Sequence changes in a nanobody designed against a PadR domain protein

The starting design was a 123-residue nanobody (VHH) modelled against a transcription regulator PadR N-terminal domain-containing protein from Halobacteriales. Its first binding loop, CDR1, lay against the target's helices, CDR2 met the target's N-terminal loop, and CDR3 reached both regions. All structures and binding outcomes described here were computed rather than measured.

Target sequence: MLFDDEAFQFRESLVKQNLDEILLLLVAHRSADTHGKGLMTDLVTVFDTHLSPGTVYPRLHDLESDGYLDVQELVRTKEYQVAHTDALVERITAAMEQHLALGLFFRAALDDLD

Starting design: EVQLVESGGGLVQPGGSLRLSCAASGFPILFLSLSWVRQAPGKGLEWIGTIFAVGITYYNPSLKSLVTISRDNSKNTLYLQMNSLRAEDTATYYCAASPAFIVSSDVGLLRYWGQGTTVTVSS

Predicted starting complex, target first:
């Protein structure tokens, strides 16, 4: 059965490769106070992945620059929120389709190798 | 920070049914794997089952016919339905959360724990 191995966890490299989409989803589902340190904590909570500020903050800046996030500047931090829900859904859908297609390709290959 | 609080425990007669709840706060359970674990008096921890974010559920094979795990993401709540209860089901029942897609019959991998709710099956 899928994911019933006690040793499964996401690889850090996979989380990094999809960090933009993951950050967008974490921002979209956070109730309040969505700042960079909180998002890094969320990555540990969801993926058991410990990424540095030097990895995470550049992605947040690029997402803002590309129009996916709005930023509210506070005294000692920046808070993020999703700028356009339709653009978020489109981006997440595209990422989902890429991963499902690759997974199905691997599944078909495994069936043939049997 | 994820906080978990179990409820619904109490005294129930043999053959009875009980539904336990686990209210989560501080983080959406949508993104987490959620487990039920129990500990009978004087015994070790026993994994009951785990439900993923997508609703796929894995059960301890010895308990599969007696239990059903479900979740309600809109209430941020996990449930354990237990049927045909026996005296040996007397235990403290815990909910626990872990990173996404962790299925753990090894309870040592479970990250966040509730305080537990006690179920006593006795006539």
């Amino acid at each position: 059965m899928l994911f019933d191995d006690e040793a499964f966890q996401f690889r850090e490299s996979l989380v990094k490769q999809n960090l933009d989409e993951i950050l967008l989803l974490l921002v979209a589902h956070r109730s309040a106070d969505t700042h960079g340190k909180g998002l890094m904590t969320d990555l540990v909570t969801v993926f058991d992945t410990h990424l540095s500020p030097g990895t995470v903050y550049p992605r947040l800046h690029d997402l803002e620059s590309d129009g996916y996030l709005d930023v509210q500047e506070l005294v000692r931090t920046k808070e993020y929120q999703v700028a356009h829900t339709d653009a978020l859904v489109e981006r997440i859908t595209a990422a989902m389709e890429q991963h499902l297609a690759l997974g199905l390709f691997f599944r078909a290959a495994l069936d043939d190798l049997d | 920070e994820v906080q978990l609080v179990e409820s619904g425990g109490g005294l129930v007669q043999p053959g009875g049914s009980l539904r336990l709840s686990c209210a989560a706060s501080g983080f959406p359970i949508l993104f987490l794997s959620l487990s039920w674990v129990r500990q009978a008096p004087g015994k070790g921890l026993e994994w009951i089952g785990t439900i993923f974010a997508v609703g796929i559920t894995y059960y301890n094979p010895s308990l599969k016919s007696l239990v059903t795990i479900s979740r309600d993401n809109s209430k941020n709540t996990l449930y354990l339905q237990m049927n045909s209860l026996r005296a040996e089901d007397t235990a403290t029942y815990y909910c626990a959360a872990s990173p996404a897609f962790i299925v753990s019959s090894d309870v040592g991998l479970l990250r966040y724990w509730g305080q537990g709710t006690t179920v006593t099956v006795s006539s």

Residues are numbered sequentially along each chain, not by an antibody scheme. In CDR1, Phe27, Leu30, Phe31 and Leu32 covered a helical surface formed by target Leu26, His29, Asp42, Thr45 and Val46. In CDR2, Phe52 and Tyr58 lay against the first few target residues. In CDR3, Pro99 rested on target Phe47 and Asp48, Ala100 formed a backbone hydrogen bond with target Val46, and Phe101 sat among target Phe3, Phe8 and Phe10. Binder Arg111 formed a salt bridge with target Asp48, while binder Asp106 lay near the like charge of target Glu6.

Changing isoleucine 102 to arginine moved predicted binding upward from the starting design. The isoleucine had rested on target Gln9, whereas the arginine lay against target Asp48 and formed a salt bridge with it. The new charge pair probably outweighed the loss of contact between binder Val103 and target Phe3. This mutant became the best design so far.

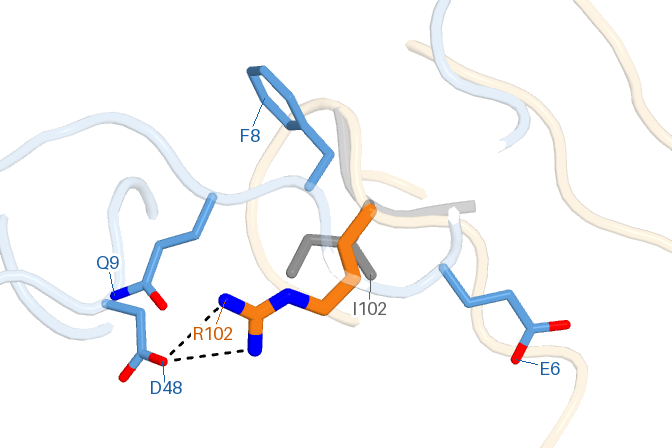
Isoleucine 102 to arginine, with the old side chain in gray, the new one in orange, and target Glu6, Phe8, Gln9 and Asp48 in blue. Only one of the repeated predictions is pictured each time, with dashes for its possible hydrogen bonds; the text follows the consensus of the predictions, so the two can differ.

The arginine 102 to lysine mutant was predicted to perform on par with the best design so far. Lysine gave up the salt bridge to target Asp48 and only grazed target Glu6 and Phe8. Positive charge near this acidic region may therefore have mattered more than that particular bridge. Arg102 was retained.

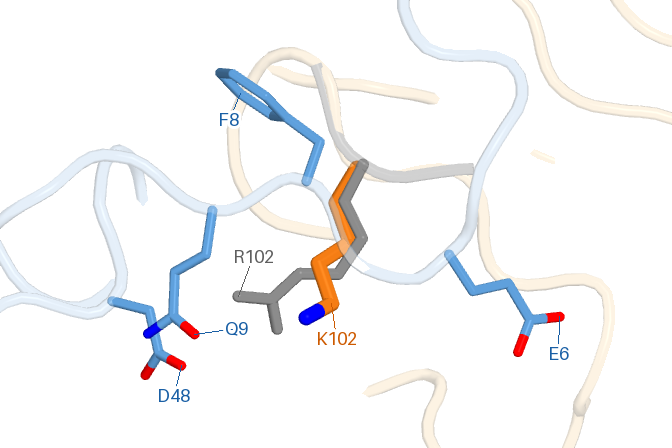
Arginine 102 to lysine, with target Glu6, Phe8, Gln9 and Asp48.

Incorporating phenylalanine 31 to leucine and proline 99 to threonine greatly reduced predicted affinity. Leu31 still met target His29 and Val46 but no longer reached target Leu25 and Leu26. Thr99 kept the proline's contact with target Asp48 and added target Val46. Poorer filling of the hydrophobic patch or a looser CDR3 could have been responsible, and neither change was kept.

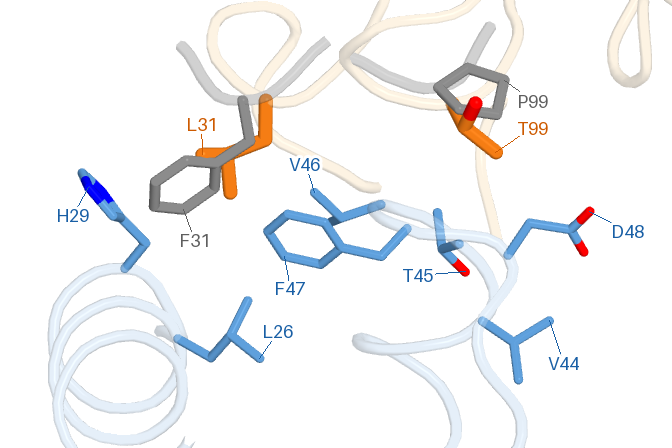
Phenylalanine 31 to leucine and proline 99 to threonine, with target Leu26, His29, Val46 and Asp48.

For leucine 30 to proline with serine 105 to methionine, the computed verdict was reduced binding. Pro30 lost the leucine's contact with target His29, and Met105 lost the serine's hydrogen bond to target Glu6, which a methionine side chain cannot donate. A new hydrogen bond from binder Arg111 to the backbone of target Val44 apparently did not compensate, and the pair was dropped.

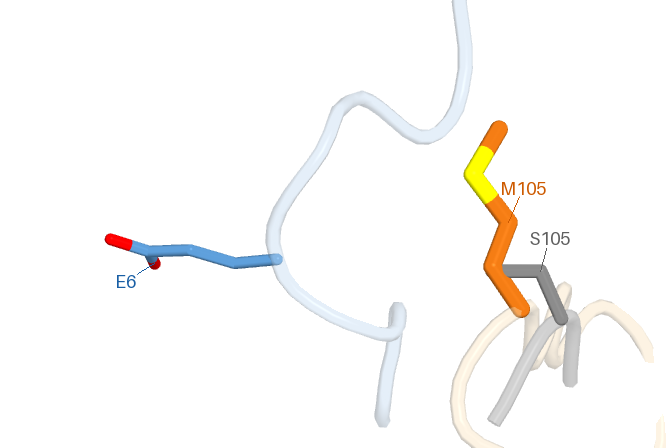
Serine 105 to methionine, with target Glu6.

Changing leucine 32 to tyrosine and tyrosine 112 to phenylalanine sent predicted binding sharply downward. Leu32 had touched target Thr45 and Val46, and Tyr112 had touched target Thr45. The mutant could not be placed reliably on the target, so no new contacts were available to explain the result. It was discarded.

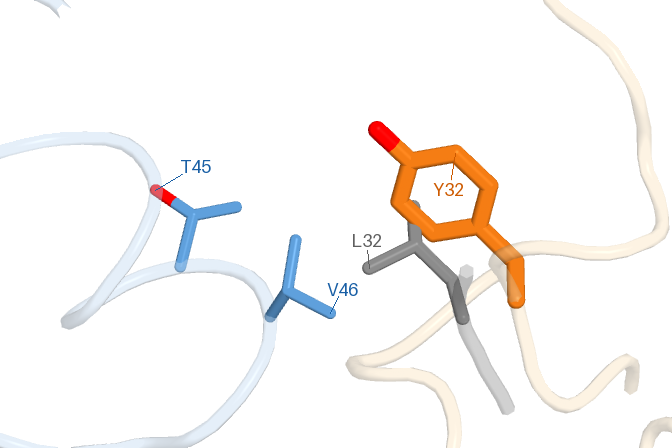
Leucine 32 to tyrosine, with target Thr45 and Val46.

The mutant combining leucine 30 to glycine and phenylalanine 31 to glycine was predicted to perform far worse than the best design so far. The original side chains had together covered target Leu25, Leu26, His29 and Val46, and without them no dependable binding arrangement emerged. The glycines probably both removed hydrophobic surface and loosened CDR1, and they were not kept.

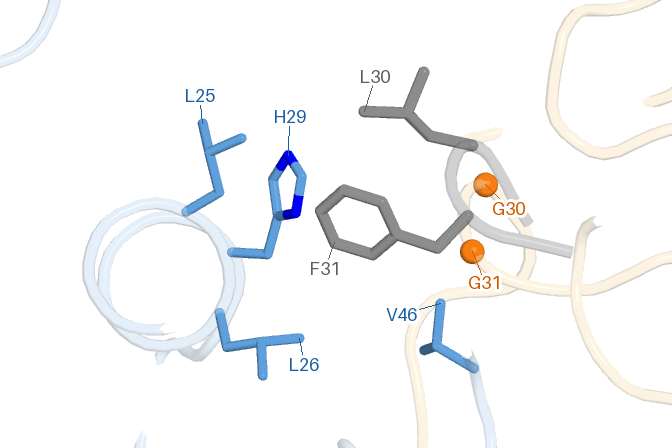
Leucine 30 to glycine and phenylalanine 31 to glycine, with target Leu25, Leu26, His29 and Val46.

Introducing phenylalanine 52 to asparagine and isoleucine 56 to serine left predicted affinity about the same. Asn52 lost the ring's contact with target Phe3, position 56 had no lasting contact before or after, and binder Arg102 gained a hydrogen bond to target Gln9. Both hydrophobic side chains thus seemed dispensable, although the mutant was not adopted.

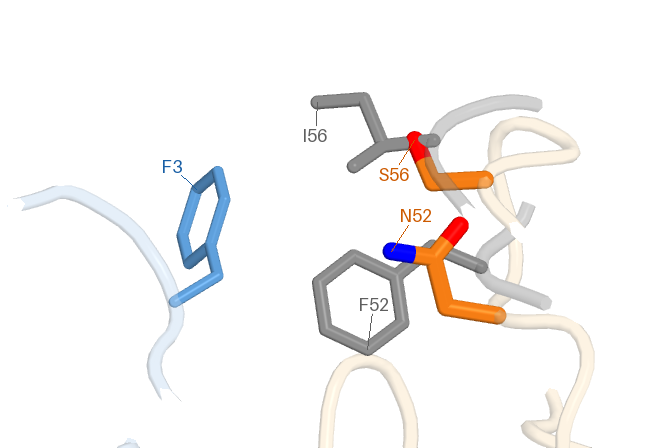
Phenylalanine 52 to asparagine and isoleucine 56 to serine, with target Phe3.

The modelled verdict on phenylalanine 52 to asparagine with serine 105 to arginine was improved binding. Where Ser105 had hydrogen-bonded to target Glu6, Arg105 formed salt bridges with target Asp4 and Glu6. Asn52 only brushed target Phe3, and binder Arg102 again bonded to target Gln9. Because Asn52 had brought no gain in the preceding pair, the added charge beside the acidic loop was the likelier cause. Both changes were carried forward.

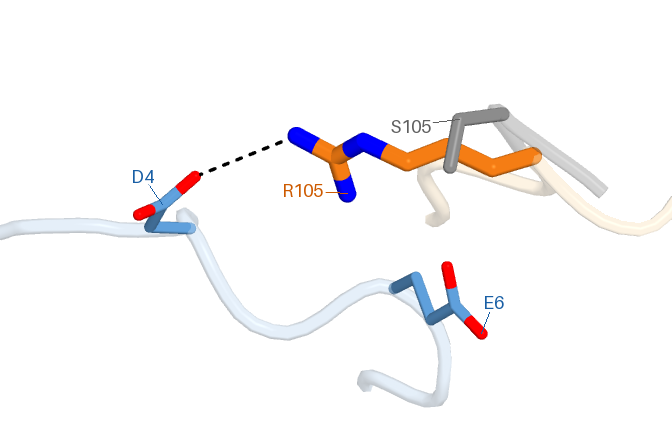
Serine 105 to arginine, with target Asp4 and Glu6.

With tyrosine 58 to asparagine and serine 98 to tyrosine, predicted binding fell steeply. Tyr58 had hydrogen-bonded to the backbone of target Phe3 and leaned on target Asp4, but the shorter Asn58 scarcely reached Phe3. Tyr98, like the serine, only skimmed target Thr45. Binder Arg102 also lost its hydrogen bonds to target Phe8 and Gln9 and its packing against Asp48, suggesting a wider disturbance. The pair was rejected.

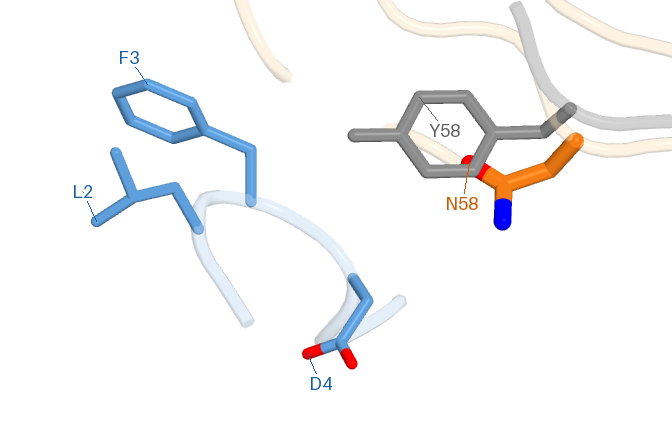
Tyrosine 58 to asparagine, with target Leu2, Phe3 and Asp4.

The mutant carrying phenylalanine 27 to leucine and alanine 53 to proline was predicted to outperform the best design so far. Leu27 met target Asp42, Thr45 and Val46 as the phenylalanine had, and position 53 made no stable contact in either form. Binder Val2 gained contact with target Thr45 and binder Leu32 with target Val46, while binder Leu30 left target His29. CDR1 may have settled more favorably, or the proline may have stiffened CDR2. The effects could not be separated, and both changes were kept.

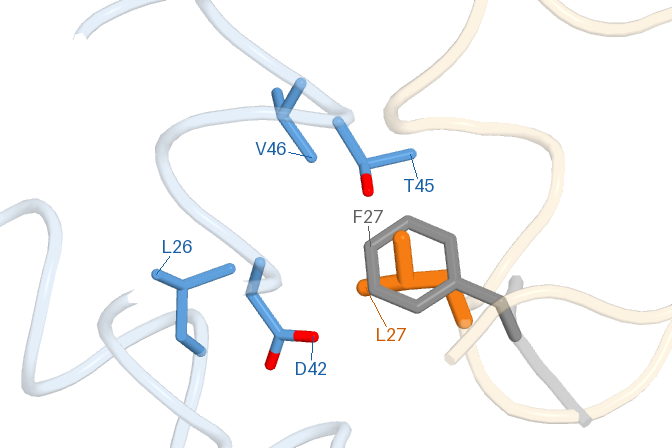
Phenylalanine 27 to leucine, with target Leu26, Asp42, Thr45 and Val46.

Incorporating proline 99 to lysine greatly lowered predicted affinity. The proline had rested on target Phe47 and Asp48. Lysine left Phe47 but formed a hydrogen bond with target Gln9 and a salt bridge with target Asp48, while binder Val2 and Leu32 lost their hold on the target helix. The new polar contacts apparently could not replace the proline's fit or its restraint on the loop, so Pro99 stayed.

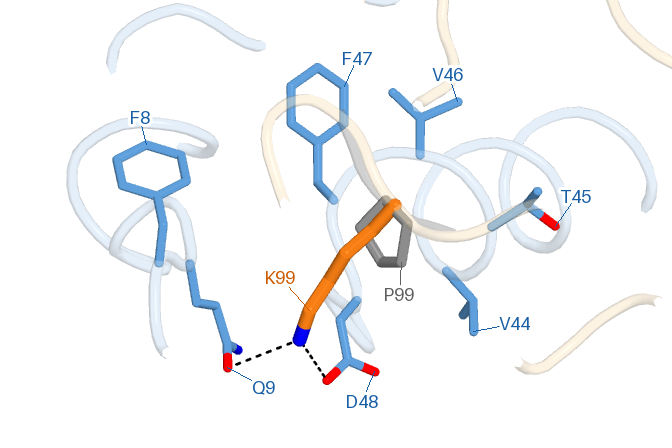
Proline 99 to lysine, with target Gln9, Thr45, Val46, Phe47 and Asp48.

For proline 28 to serine with phenylalanine 101 to glutamate, the computed verdict was much weaker binding. Ser28 largely lost the proline's contact with target His29. Glu101 remained against target Phe8 and Phe10 but exchanged target Phe3 for Met1, and binder Leu27 and Leu32 both withdrew from target Val46. Placing a negative charge among aromatic rings in an acidic loop was probably costly, although it was not tested alone. Neither change was retained.

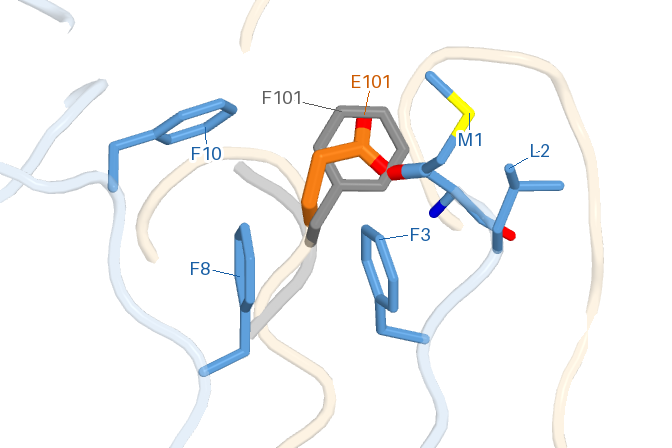
Phenylalanine 101 to glutamate, with target Met1, Phe3, Phe8 and Phe10.

Changing phenylalanine 101 to leucine drove predicted binding far downward. Leucine touched the same target residues, Phe3, Phe8 and Phe10, so the contacts alone did not explain the loss. This cluster may favor a larger, flat aromatic partner over a merely hydrophobic one. Phe101 was kept.

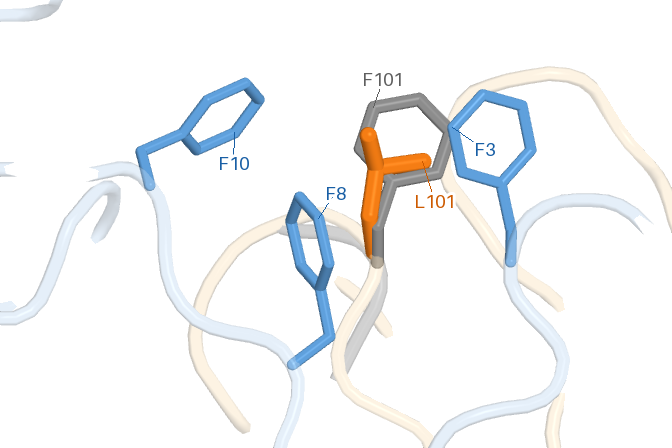
Phenylalanine 101 to leucine, with target Phe3, Phe8 and Phe10.

The serine 98 to asparagine mutant was predicted to bind about as well as the best design so far. Both side chains made only glancing contact with target Thr45, consistent with a peripheral position, and binder Tyr58 lost its packing against target Phe3 at no evident cost. Ser98 remained.

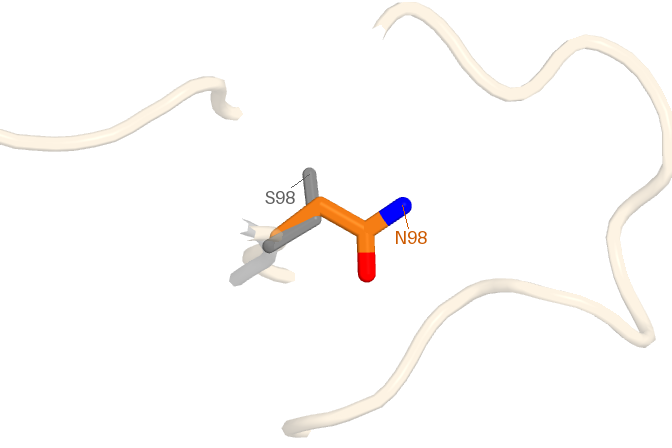
Serine 98 to asparagine, with no target residue near enough to be drawn.

Introducing phenylalanine 31 to leucine and proline 99 to glycine cut predicted affinity severely. Leu31 kept target His29 but lost target Leu25, Leu26 and Val46. Gly99 gave up target Phe47 and Asp48 and only grazed target Thr45 and Val46. The result echoed the earlier pairing of Leu31 with Thr99, again without showing which position mattered more, and the mutant was set aside.

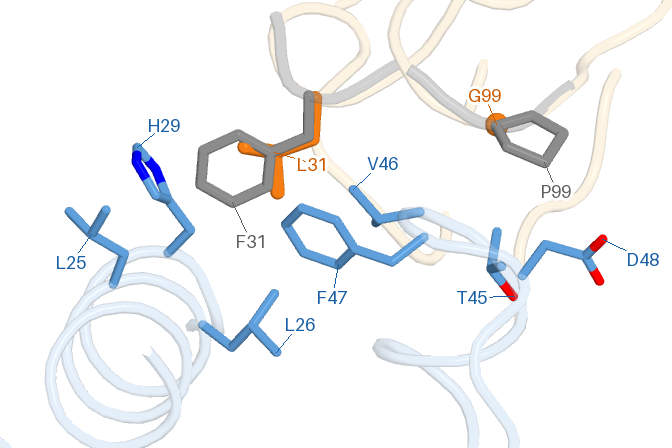
Phenylalanine 31 to leucine and proline 99 to glycine, with target Leu25, Leu26, His29, Val46, Phe47 and Asp48.

The modelled verdict on leucine 27 to methionine was essentially unchanged binding. Methionine preserved the contacts with target Asp42, Thr45 and Val46, although binder Val2 left target Thr45. The site appeared to accept hydrophobic side chains of different shapes. Leu27 was retained.

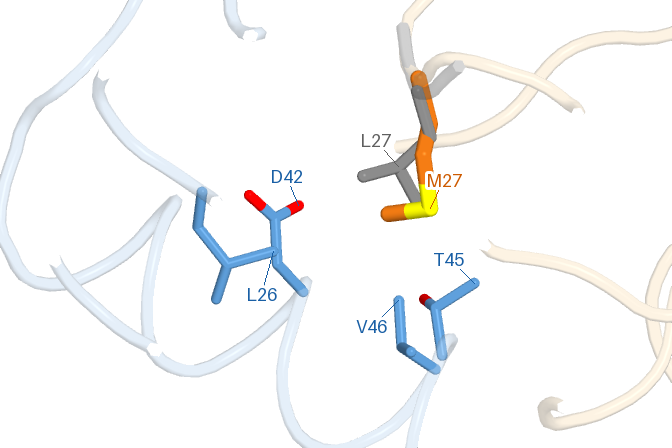
Leucine 27 to methionine, with target Leu26, Asp42, Thr45 and Val46.

Changing leucine 27 to asparagine shifted predicted binding downward. Asn27 turned to target Arg30, and binder Pro28 moved from target His29 onto the vacated target Asp42, Thr45 and Val46. Asparagine is close to leucine in size, so its polarity was the likely mismatch with this patch. The change was not adopted.

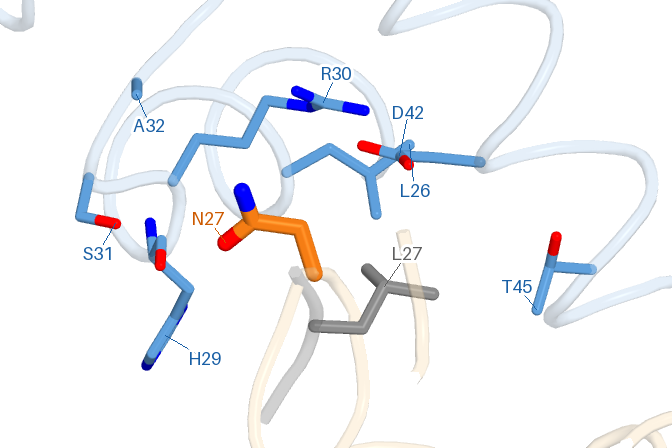
Leucine 27 to asparagine, with target His29, Arg30, Asp42 and Thr45.

The mutant with phenylalanine 101 to proline and arginine 102 to histidine was predicted to fare far worse than the best design so far. Pro101 still touched target Phe3, Phe8 and Phe10 but offered no aromatic ring. His102, shorter and mostly uncharged, lost the arginine's salt bridge to target Asp48 and its hydrogen bonds to target Gln9 and the Phe8 backbone. Binder Arg105 also lost its bridge to target Asp4. Either change could have contributed, and both were dropped.

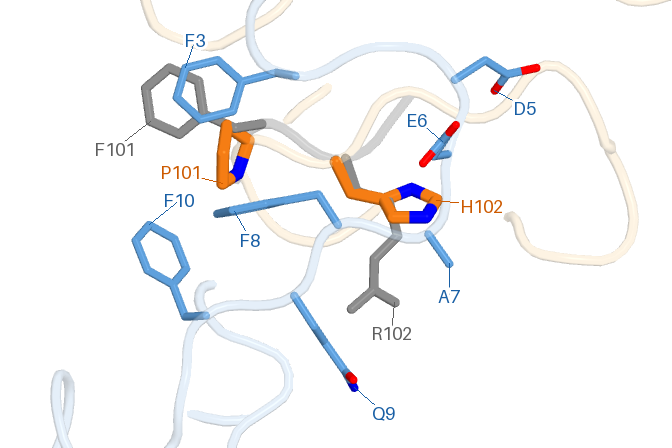
Phenylalanine 101 to proline and arginine 102 to histidine, with target Phe3, Glu6, Phe8, Gln9 and Phe10.

Incorporating proline 28 to leucine and phenylalanine 101 to glycine greatly reduced predicted affinity. Leu28 maintained the contact with target His29, whereas Gly101 lost target Phe3 and Phe10 and hardly reached target Phe8. Vacating the aromatic cluster was the more plausible cause, given the result for Leu101 alone. Neither change was kept.

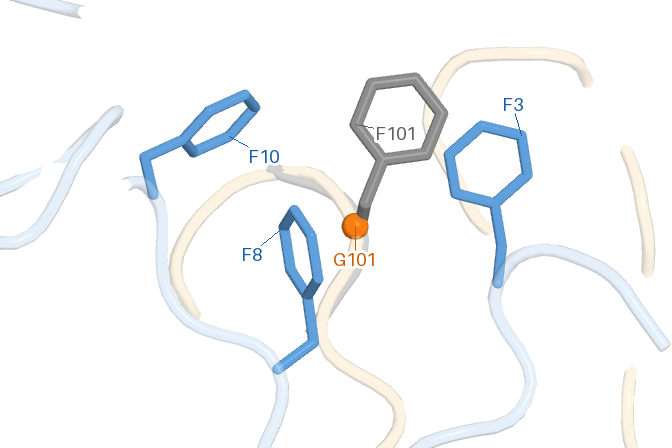
Phenylalanine 101 to glycine, with target Phe3, Phe8 and Phe10.

The best design overall combined phenylalanine 27 to leucine, phenylalanine 52 to asparagine, alanine 53 to proline, isoleucine 102 to arginine and serine 105 to arginine. It was predicted to bind far better than the starting design, and its interface was modelled with confidence.

Final design: EVQLVESGGGLVQPGGSLRLSCAASGLPILFLSLSWVRQAPGKGLEWIGTINPVGITYYNPSLKSLVTISRDNSKNTLYLQMNSLRAEDTATYYCAASPAFRVSRDVGLLRYWGQGTTVTVSS

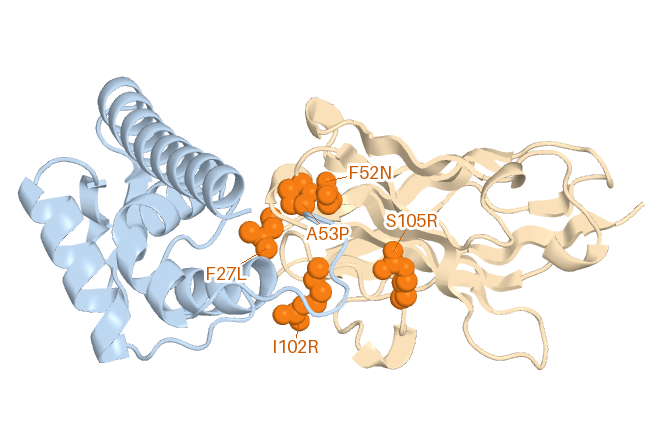
The final complex, with the target in pale blue, the binder in pale orange, and the side chains that differ from the start as orange spheres.

Taken together, the predictions favored a binder that brought hydrophobic side chains to the target's helices and phenylalanine cluster, and positive charge to its acidic loops. The clearest preferences were for phenylalanine at binder position 101, among target Phe3, Phe8 and Phe10, and proline at binder position 99, against target Phe47 and Asp48. Arginine or lysine suited binder position 102, arginine appeared to suit position 105 beside target Asp4 and Glu6, and leucine or methionine suited position 27. Paired changes also supported keeping binder Phe31, Leu32, Tyr58 and Tyr112, while binder positions 52, 56 and 98 tolerated small polar residues. The predictions argued against a non-aromatic residue at binder position 101, asparagine at position 27, stripping the hydrophobic side chains from CDR1, and replacing Pro99, even in exchange for a new salt bridge.